# Fitting an antibody to a Se/S carrier protein-like domain

An arginine on one of the target's helices sits where the antibody's two chains meet, lying against a heavy-chain tryptophan and pairing with a light-chain glutamate. The target is a Se/S carrier protein-like domain-containing protein from Eubacteriales, and the binder is an antibody Fv.

Target sequence: MNFFVINAKSMTQAEKARLYLARSGIKSVVMRTTGRSGCTFSLKIFGEKGTVCPLLSRVGISCDIPR

Starting design: VH: QVQLVQSGAEVKKPGASVKVSCKASGYTFTNNDINWVRQATGQGLEWMGGMEPEQGLTGYAQKFQGRVTMTTNTAISTAYMELSSLRSEDTAVYYCVRAVIFLRGGTLIDYFDPWGQGTLVTVSS VL: QSVLTQPPSASGTPGQRVTISCSGSSSNIGRYTVSWYQQLPGTAPKLLIYSNNKRPSGVPDRFSGSKSGTSASLAIGGLQSEDEADYYCAALDSSLNSEEVFGGGTRLTVL

Folding the sequences together gives this model.
Amino acid sequence: MNFFVINAKSMTQAEKARLYLARSGIKSVVMRTTGRSGCTFSLKIFGEKGTVCPLLSRVGISCDIPR
Amino acid sequence: QVQLVQSGAEVKKPGASVKVSCKASGYTFTNNDINWVRQATGQGLEWMGGMEPEQGLTGYAQKFQGRVTMTTNTAISTAYMELSSLRSEDTAVYYCVRAVIFLRGGTLIDYFDPWGQGTLVTVSS
Amino acid sequence: QSVLTQPPSASGTPGQRVTISCSGSSSNIGRYTVSWYQQLPGTAPKLLIYSNNKRPSGVPDRFSGSKSGTSASLAIGGLQSEDEADYYCAALDSSLNSEEVFGGGTRLTVL
Repeated sequence: MNFFVINAKSMTQAEKARLYLARSGIKSVVMRTTGRSGCTFSLKIFGEKGTVCPLLSRVGISCDIPR
Repeated sequence: QVQLVQSGAEVKKPGASVKVSCKASGYTFTNNDINWVRQATGQGLEWMGGMEPEQGLTGYAQKFQGRVTMTTNTAISTAYMELSSLRSEDTAVYYCVRAVIFLRGGTLIDYFDPWGQGTLVTVSS
Repeated sequence: QSVLTQPPSASGTPGQRVTISCSGSSSNIGRYTVSWYQQLPGTAPKLLIYSNNKRPSGVPDRFSGSKSGTSASLAIGGLQSEDEADYYCAALDSSLNSEEVFGGGTRLTVL
């Protein structure tokens, strides 16, 4: 199954993005990584980046792909 | 059946703001985004931005970033577009539209249906 | 200045077939589906074609759409006087962060 990951600014933004994608039938999982500098959030999205990222950009969510 | 009914025409002076309303009926308001498109007299169509009513998400065209605010009141199925720092070039008919966007067979399908009747905003000194 | 290029005018006589072109790029029509809107004088636009070639309920089958490469076309067969209107194509554009872009519009005259 194809997936990609994007960074999220906050848990709230990640959850809003997840729920928005769910309305369009796109599965995603919010991920939290706790480290020395605090928590970081990302969204694992099951789908093609070229299809999903335009949908997110339409509602002001950039596809910030971690390296 | 599905209808978008907009507020009436407005006359504004340069520097003022305008807020146009758009009441939806005939569908579940939170199932689709509301977008806004404007048309200057005798000119083409220009996309301004959109609002996802359930999560409160907004996306604005770069041209309007910083001057436009799109909101909703889901209890009354109503969307609003507010444009500030008005200029004579903002004289146009403003349309709300229901944006239909979905994936089918890996293809992103996107269209506007229906359109509101339009709201004329005139900016004159 | 419109991102999608349409001829500014088109004409035909009743019963004829007319086509209206819409020229874009790899960032819009080459990548995303095209929709078409009909705007009768003094009215709001109305959806005519979506997903390149699909008609919503209530649109006669004499209206058809197609797409090839970075261009799209609207065809109107059996032209009628009520078809006199402005016609707009639209698509998403990846170079504009998925903003919707429109053609400049084509004014169709039925002679």

Numbered sequentially along each chain, those residues are target Arg58, heavy-chain Trp47 and light-chain Glu100. All structures and outcomes here come from computation, with nothing measured by experiment. Each mutant is made from and compared with the working design, the best so far.

## 1. Heavy-chain N32H, T58A and L103S

Heavy-chain Asn32 grazes target Arg23, Thr58 skims target Val59 and Gly60, and Leu103 rests on target Ile26 and Thr51. Are these replacements likely to strengthen binding?

No, they are probably neutral, and the starting design stays. Heavy-chain Ala58 and Ser103 make backbone hydrogen bonds to target Gly60 and Ser24, respectively, while the serine keeps target Ile26 but loses Thr51. Gains and losses may cancel.

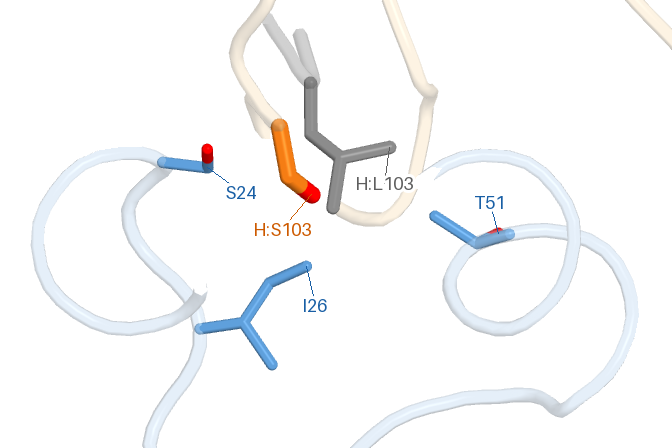
Heavy-chain L103S, with the old side chain gray, the new one orange, and target Ser24, Ile26 and Thr51 blue. Dashes in these pictures mark polar contacts in a single prediction; some don't hold up in repeat predictions, and the text doesn't count them.

## 2. Heavy-chain N31S and G106D

Heavy-chain Asn31 and Gly106 only brush target Arg23 and Thr51, respectively. Does this pair favour binding or disfavour it?

The prediction is that it disfavours it, so neither replacement is kept. The new residues are just as marginal at the interface, and the contacts leave the loss unexplained.

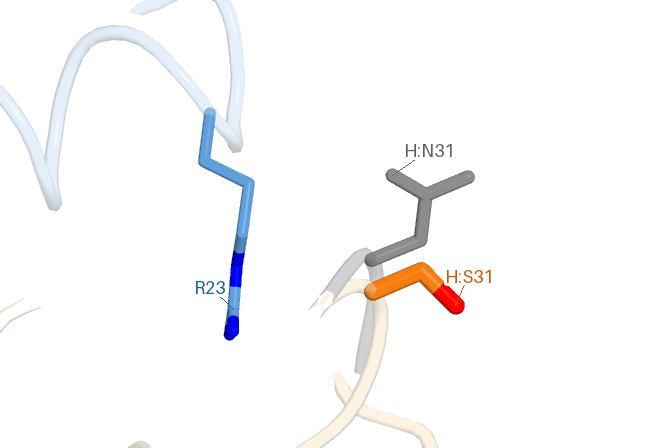
Heavy-chain N31S beside target Arg23.

## 3. Heavy-chain L103I and light-chain S98G

Heavy-chain Leu103 covers target Ile26 and Thr51. Light-chain Ser98 leans on target Pro54 and hydrogen-bonds to its backbone. Is this mutant likely to be stickier?

Yes, likely stickier, and it becomes the working design. Heavy-chain Ile103 keeps the same partners, while light-chain Gly98 bonds through its backbone to target Arg58. Light-chain Leu92 shifts from that arginine to target Pro54, and heavy-chain Asn35 loses its bond to the arginine. Glycine may let CDR-L3 settle closer, though its effect is not isolated.

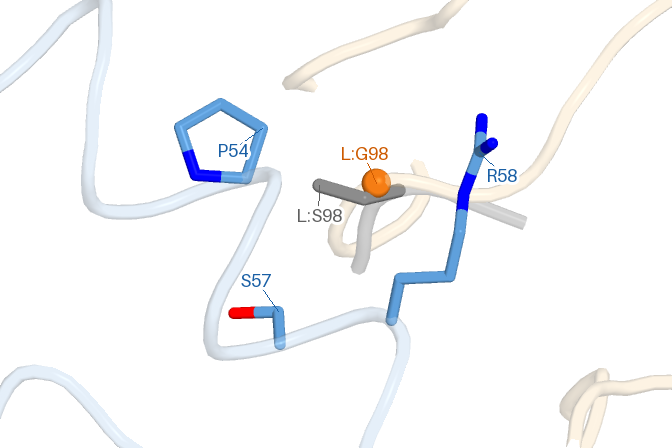
Light-chain S98G with target Pro54, Ser57 and Arg58.

## 4. Heavy-chain T58I and light-chain E99S

Heavy-chain Thr58 now shares a backbone hydrogen bond with target Gly60, and light-chain Glu99 scarcely reaches target Arg58. In which direction, if any, does binding move?

Upward: predicted binding improves, and both replacements carry forward. The backbone of heavy-chain Ile58 pairs with target Val59, and that of light-chain Asn97 with target Arg58. Since these are main-chain bonds, the benefit may lie in how the loops sit.

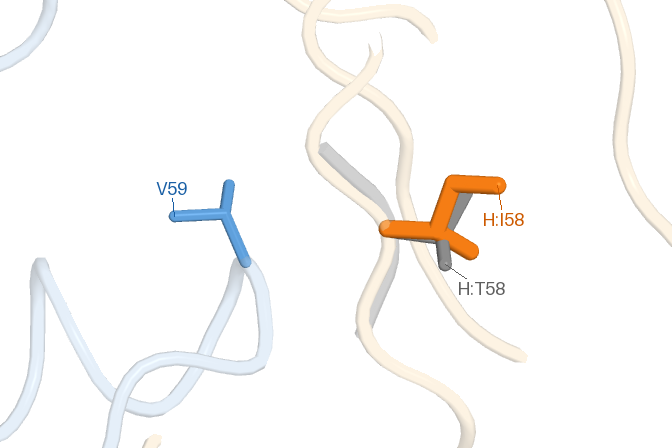
Heavy-chain T58I beside target Val59.

## 5. Heavy-chain N35G and L57K, light-chain G98N

Heavy-chain Leu57 nestles among target Lys16, Tyr20, Val59 and Ile61. Heavy-chain Asn35 grazes target Arg58, to which light-chain Gly98 bonds. Is this combination likely to strengthen binding?

No, it probably weakens it greatly, and it is dropped. No reliable bound structure emerges, so there are no new contacts to read. One possible cause is a positive charge placed in a largely nonpolar patch beside target Lys16.

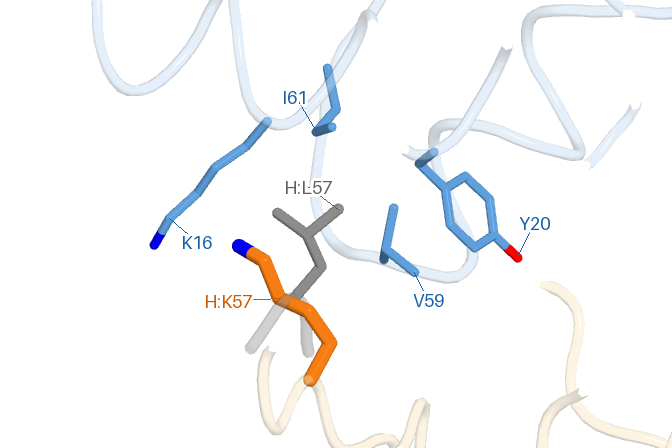
Heavy-chain L57K with target Lys16, Tyr20, Val59 and Ile61.

## 6. Heavy-chain G59F and light-chain R31H

Heavy-chain Gly59 lightly touches target Arg58, Val59 and Gly60. Light-chain Arg31 lies on target Gly50 and hydrogen-bonds to Thr51. Do these replacements favour binding or disfavour it?

They strongly disfavour it in the model, and the working design stands. Heavy-chain Phe59 meets target Arg58, but neighbouring Ile58 loses its backbone bond to target Val59, and light-chain His31 holds no lasting contact. The phenyl ring may displace CDR-H2, and histidine may lack arginine's reach.

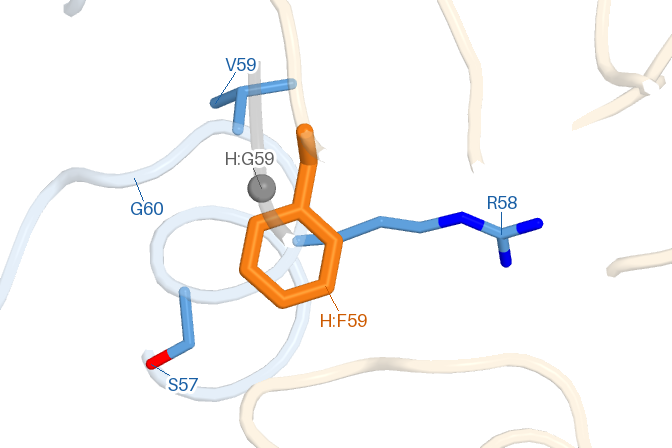
Heavy-chain G59F with target Ser57, Arg58, Val59 and Gly60.

## 7. Heavy-chain I58V and G106Y, light-chain R31K

Heavy-chain Ile58 bonds to the backbone of target Val59, heavy-chain Gly106 skims target Thr51, and light-chain Arg31 engages target Gly50 and Thr51. Is the antibody likely to become stickier?

No, likely far less sticky, so nothing is kept. Heavy-chain Val58 bonds to target Gly60 instead, and Tyr106 gains a backbone bond to target Thr51. On the light chain, Lys31 loses the bond to that threonine and Asn97 its bond to target Arg58. These losses may outweigh the gain.

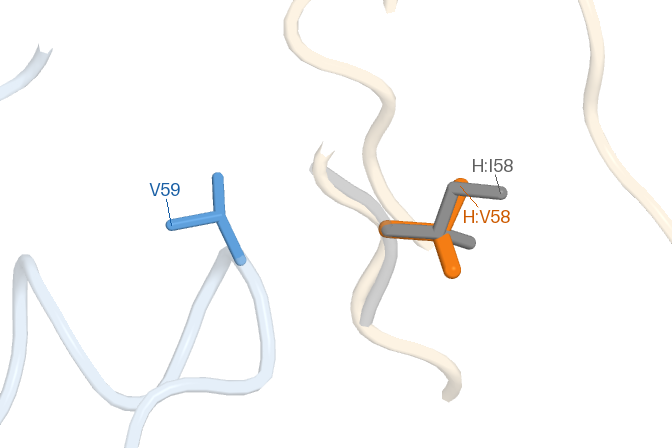
Heavy-chain I58V beside target Val59.

## 8. Heavy-chain L108A, light-chain L92Y and G98N

Heavy-chain Leu108 rests on target Thr51. Light-chain Leu92 spans target Pro54 and Arg58, and Gly98 bonds to that arginine. Which way, if any, does binding go?

Sharply downward, by prediction, and the mutant is set aside. Light-chain Tyr92 trades target Arg58 for Ser57, the light-chain backbone at 97 and 98 releases the arginine, and heavy-chain Ala108 hardly reaches the target. Added bulk in CDR-L3 may spoil its fit around the arginine.

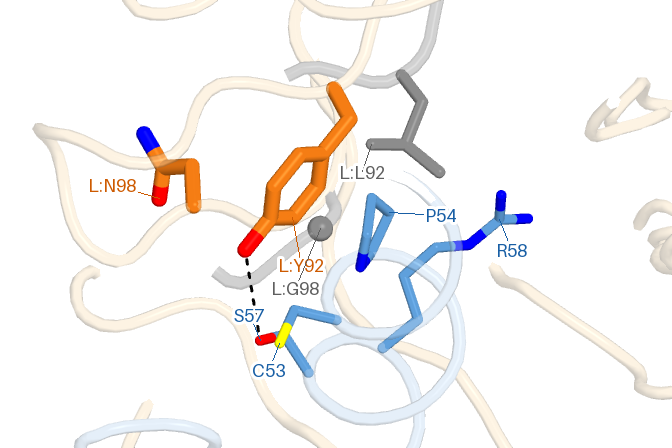
Light-chain L92Y and G98N with target Cys53, Pro54, Ser57 and Arg58.

## 9. Heavy-chain I103Y and D110N, light-chain L92M

Heavy-chain Ile103 touches target Ile26 and Thr51, and Asp110 forms a salt bridge with target Arg58. Light-chain Leu92 lies against target Pro54 and Arg58. Are these replacements likely to strengthen binding?

Yes, likely, and all three join the working design. Heavy-chain Tyr103 covers target Ile26 and Gly47 and makes a backbone bond with Ser24, while heavy-chain Asn110 holds the arginine by a hydrogen bond. Light-chain Met92 and heavy-chain Leu108 both gain target Leu55. Fuller nonpolar packing may explain the improvement, but no single replacement can claim it.

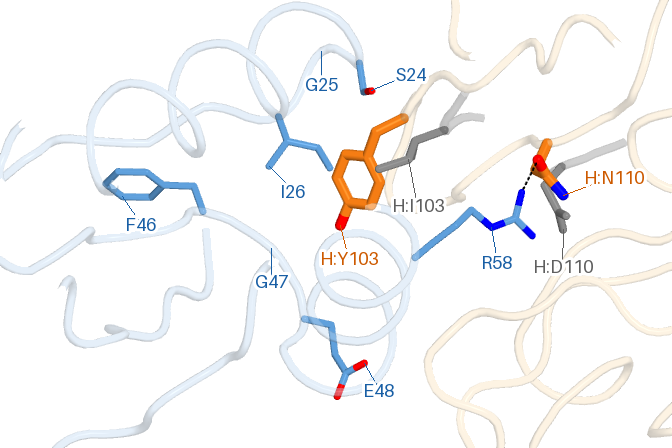
Heavy-chain I103Y and D110N with target residues including Ser24, Ile26, Gly47 and Arg58.

## 10. Heavy-chain L57M and Y103N

Heavy-chain Leu57 sits among target Lys16, Tyr20, Val59 and Ile61, and Tyr103 meets target Ser24, Ile26 and Gly47. Does this mutant favour binding or disfavour it?

Neither, the model suggests, and it is not adopted. Heavy-chain Met57 keeps leucine's partners, as a similarly sized nonpolar residue might. Heavy-chain Asn103 retains the backbone bond to target Ser24 and touches Gly25 and Ile26, so the ring seems dispensable.

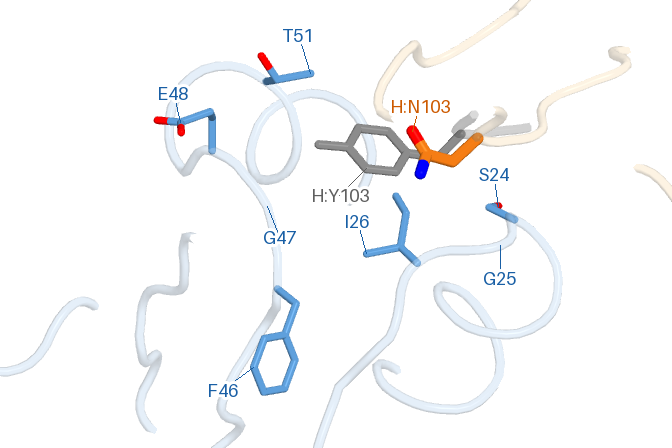
Heavy-chain Y103N with target residues including Ser24, Gly25, Ile26 and Gly47.

## 11. Heavy-chain L57S, light-chain R31L and G98N

Heavy-chain Leu57 fills the patch around target Tyr20. Light-chain Arg31 now pairs with target Glu48 and bonds to Gly50 and Thr51, while light-chain Gly98 holds target Arg58. Is this mutant likely to be stickier?

No, likely much less sticky, and it is discarded. Heavy-chain Ser57 bonds to target Lys16 but abandons Tyr20 and Ile61. Light-chain Leu31 merely grazes target Gly50, and Asn98 turns to target Pro54 and Ser57. The new hydrogen bonds apparently cannot repay the lost packing and charge pairing.

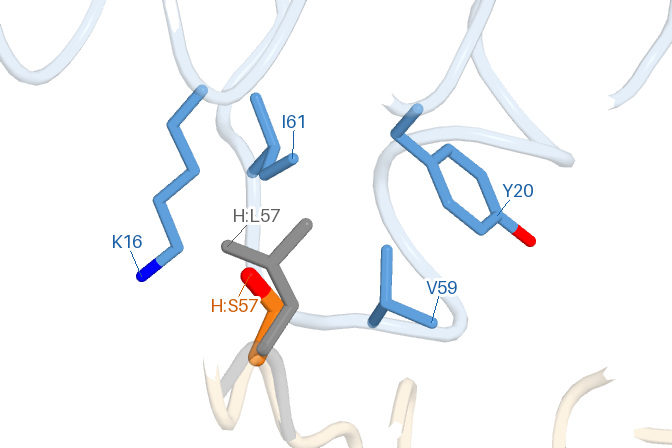
Heavy-chain L57S with target Lys16, Tyr20, Val59 and Ile61.

## 12. Heavy-chain Y103S and F112Y

Heavy-chain Tyr103 lays its ring on target Ile26 and Gly47, while Phe112 just reaches target Arg58. In which direction does binding change?

In neither, by prediction, so the working design stays. Heavy-chain Ser103 loses that packing but keeps the backbone bond to target Ser24, and Tyr112 hydrogen-bonds to the arginine. Such gains may offset the losses, which include the light-chain salt bridge to target Glu48.

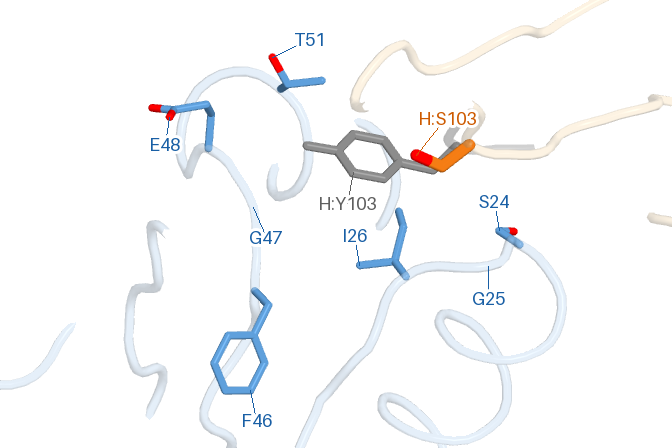
Heavy-chain Y103S with target residues including Ser24, Ile26 and Gly47.

## 13. Heavy-chain Y103Q and light-chain N97H

Heavy-chain Tyr103 and light-chain Asn97 make backbone bonds with target Ser24 and Arg58, respectively. Is replacing them likely to strengthen binding?

No, it is probably neutral, and neither replacement is carried forward. Both bonds survive, and heavy-chain Gln103 still touches target Ile26. These positions may be tolerant because they work largely through the main chain.

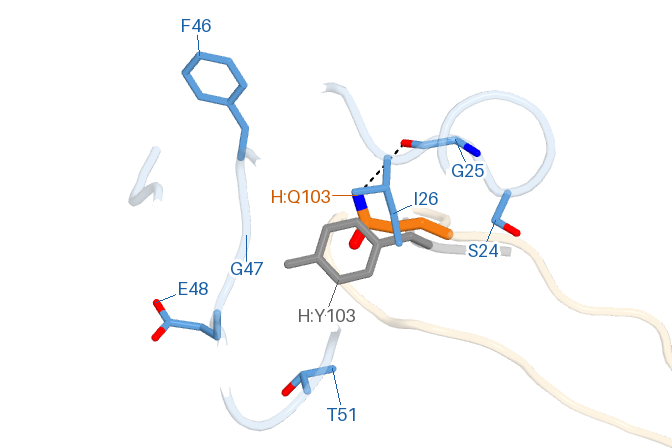
Heavy-chain Y103Q with target residues including Ser24, Ile26 and Gly47.

## 14. Heavy-chain G50Y and F102L

Heavy-chain Gly50 and Phe102 make only glancing contact with target Arg58 and Ser24, respectively. Does this pair favour binding or disfavour it?

It is predicted to disfavour it and is dropped. Heavy-chain Tyr50 reaches target Arg58 and Val59, but heavy-chain Trp47 loses the arginine, Leu57 loses target Ile61, and Asp33 no longer lies against target Tyr20. The new ring may crowd out established contacts.

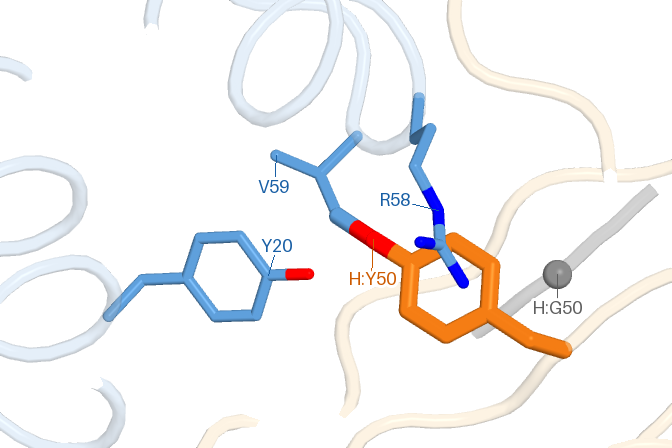
Heavy-chain G50Y with target Tyr20, Arg58 and Val59.

## 15. Heavy-chain L108E and light-chain M92L

Heavy-chain Leu108 covers target Thr51 and Leu55, and light-chain Met92 spans target Pro54, Leu55 and Arg58. Which way, if any, does binding move?

Steeply downward, in the model, and the working design stands. Light-chain Leu92 keeps methionine's partners, whereas heavy-chain Glu108 only brushes target Leu55, and light-chain Asn97 loses its bond to target Arg58. Since leucine serves at light-chain 92 in earlier working designs, the likelier cause is a carboxylate facing a nonpolar surface.

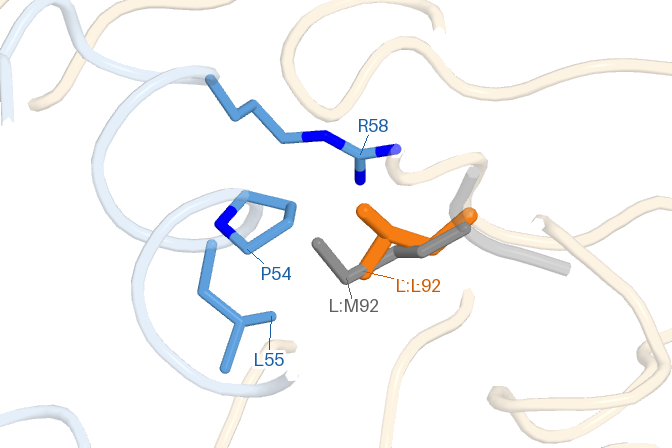
Light-chain M92L with target Pro54, Leu55 and Arg58.

## What this target wants

The best design overall is mutant 9, with a confidently modelled interface and far better predicted binding than the start. It carries heavy-chain T58I, L103Y and D110N, and light-chain L92M, S98G and E99S.

Final design: VH: QVQLVQSGAEVKKPGASVKVSCKASGYTFTNNDINWVRQATGQGLEWMGGMEPEQGLIGYAQKFQGRVTMTTNTAISTAYMELSSLRSEDTAVYYCVRAVIFYRGGTLINYFDPWGQGTLVTVSS VL: QSVLTQPPSASGTPGQRVTISCSGSSSNIGRYTVSWYQQLPGTAPKLLIYSNNKRPSGVPDRFSGSKSGTSASLAIGGLQSEDEADYYCAAMDSSLNGSEVFGGGTRLTVL

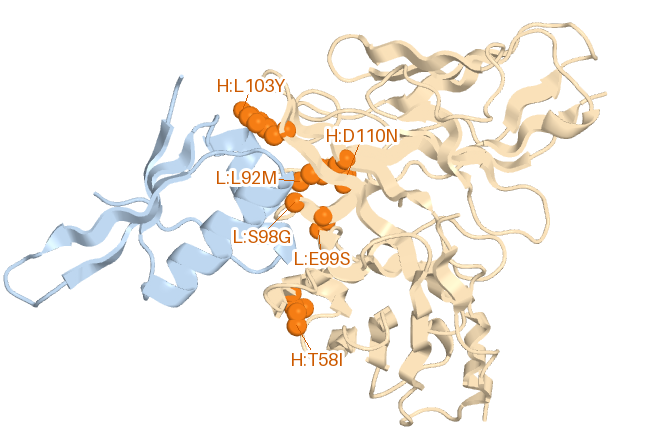
The whole final complex, with the target pale blue, the binder pale orange, and side chains that differ from the start as orange spheres.

The predictions favour enclosing target Arg58 from both chains. Heavy-chain Trp47 and light-chain Met92 supply packing, light-chain Glu100 the opposite charge, and heavy-chain Asn110 and the light-chain backbone at 97 and 98 the hydrogen bonds.

Around that centre, they favour leucine or methionine at heavy-chain 57 for the patch at target Tyr20, and nonpolar side chains at heavy-chain 101 and 108 for target Leu55. Light-chain Arg31 suits target Glu48 and Thr51, while the acidic heavy-chain Asp33 and Glu52, never varied here, pair with target Arg23. Heavy-chain 103 accepts several side chains.

Because the replacements come in groups, the warnings are inferences. The predictions lean against charged or small polar residues at heavy-chain 57, alanine or glutamate at heavy-chain 108, a ring at light-chain 92, and any loss of light-chain Arg31. They favour keeping glycine at heavy-chain 50, 59 and 106 and light-chain 98, where every mutant carrying something larger is predicted to bind more weakly.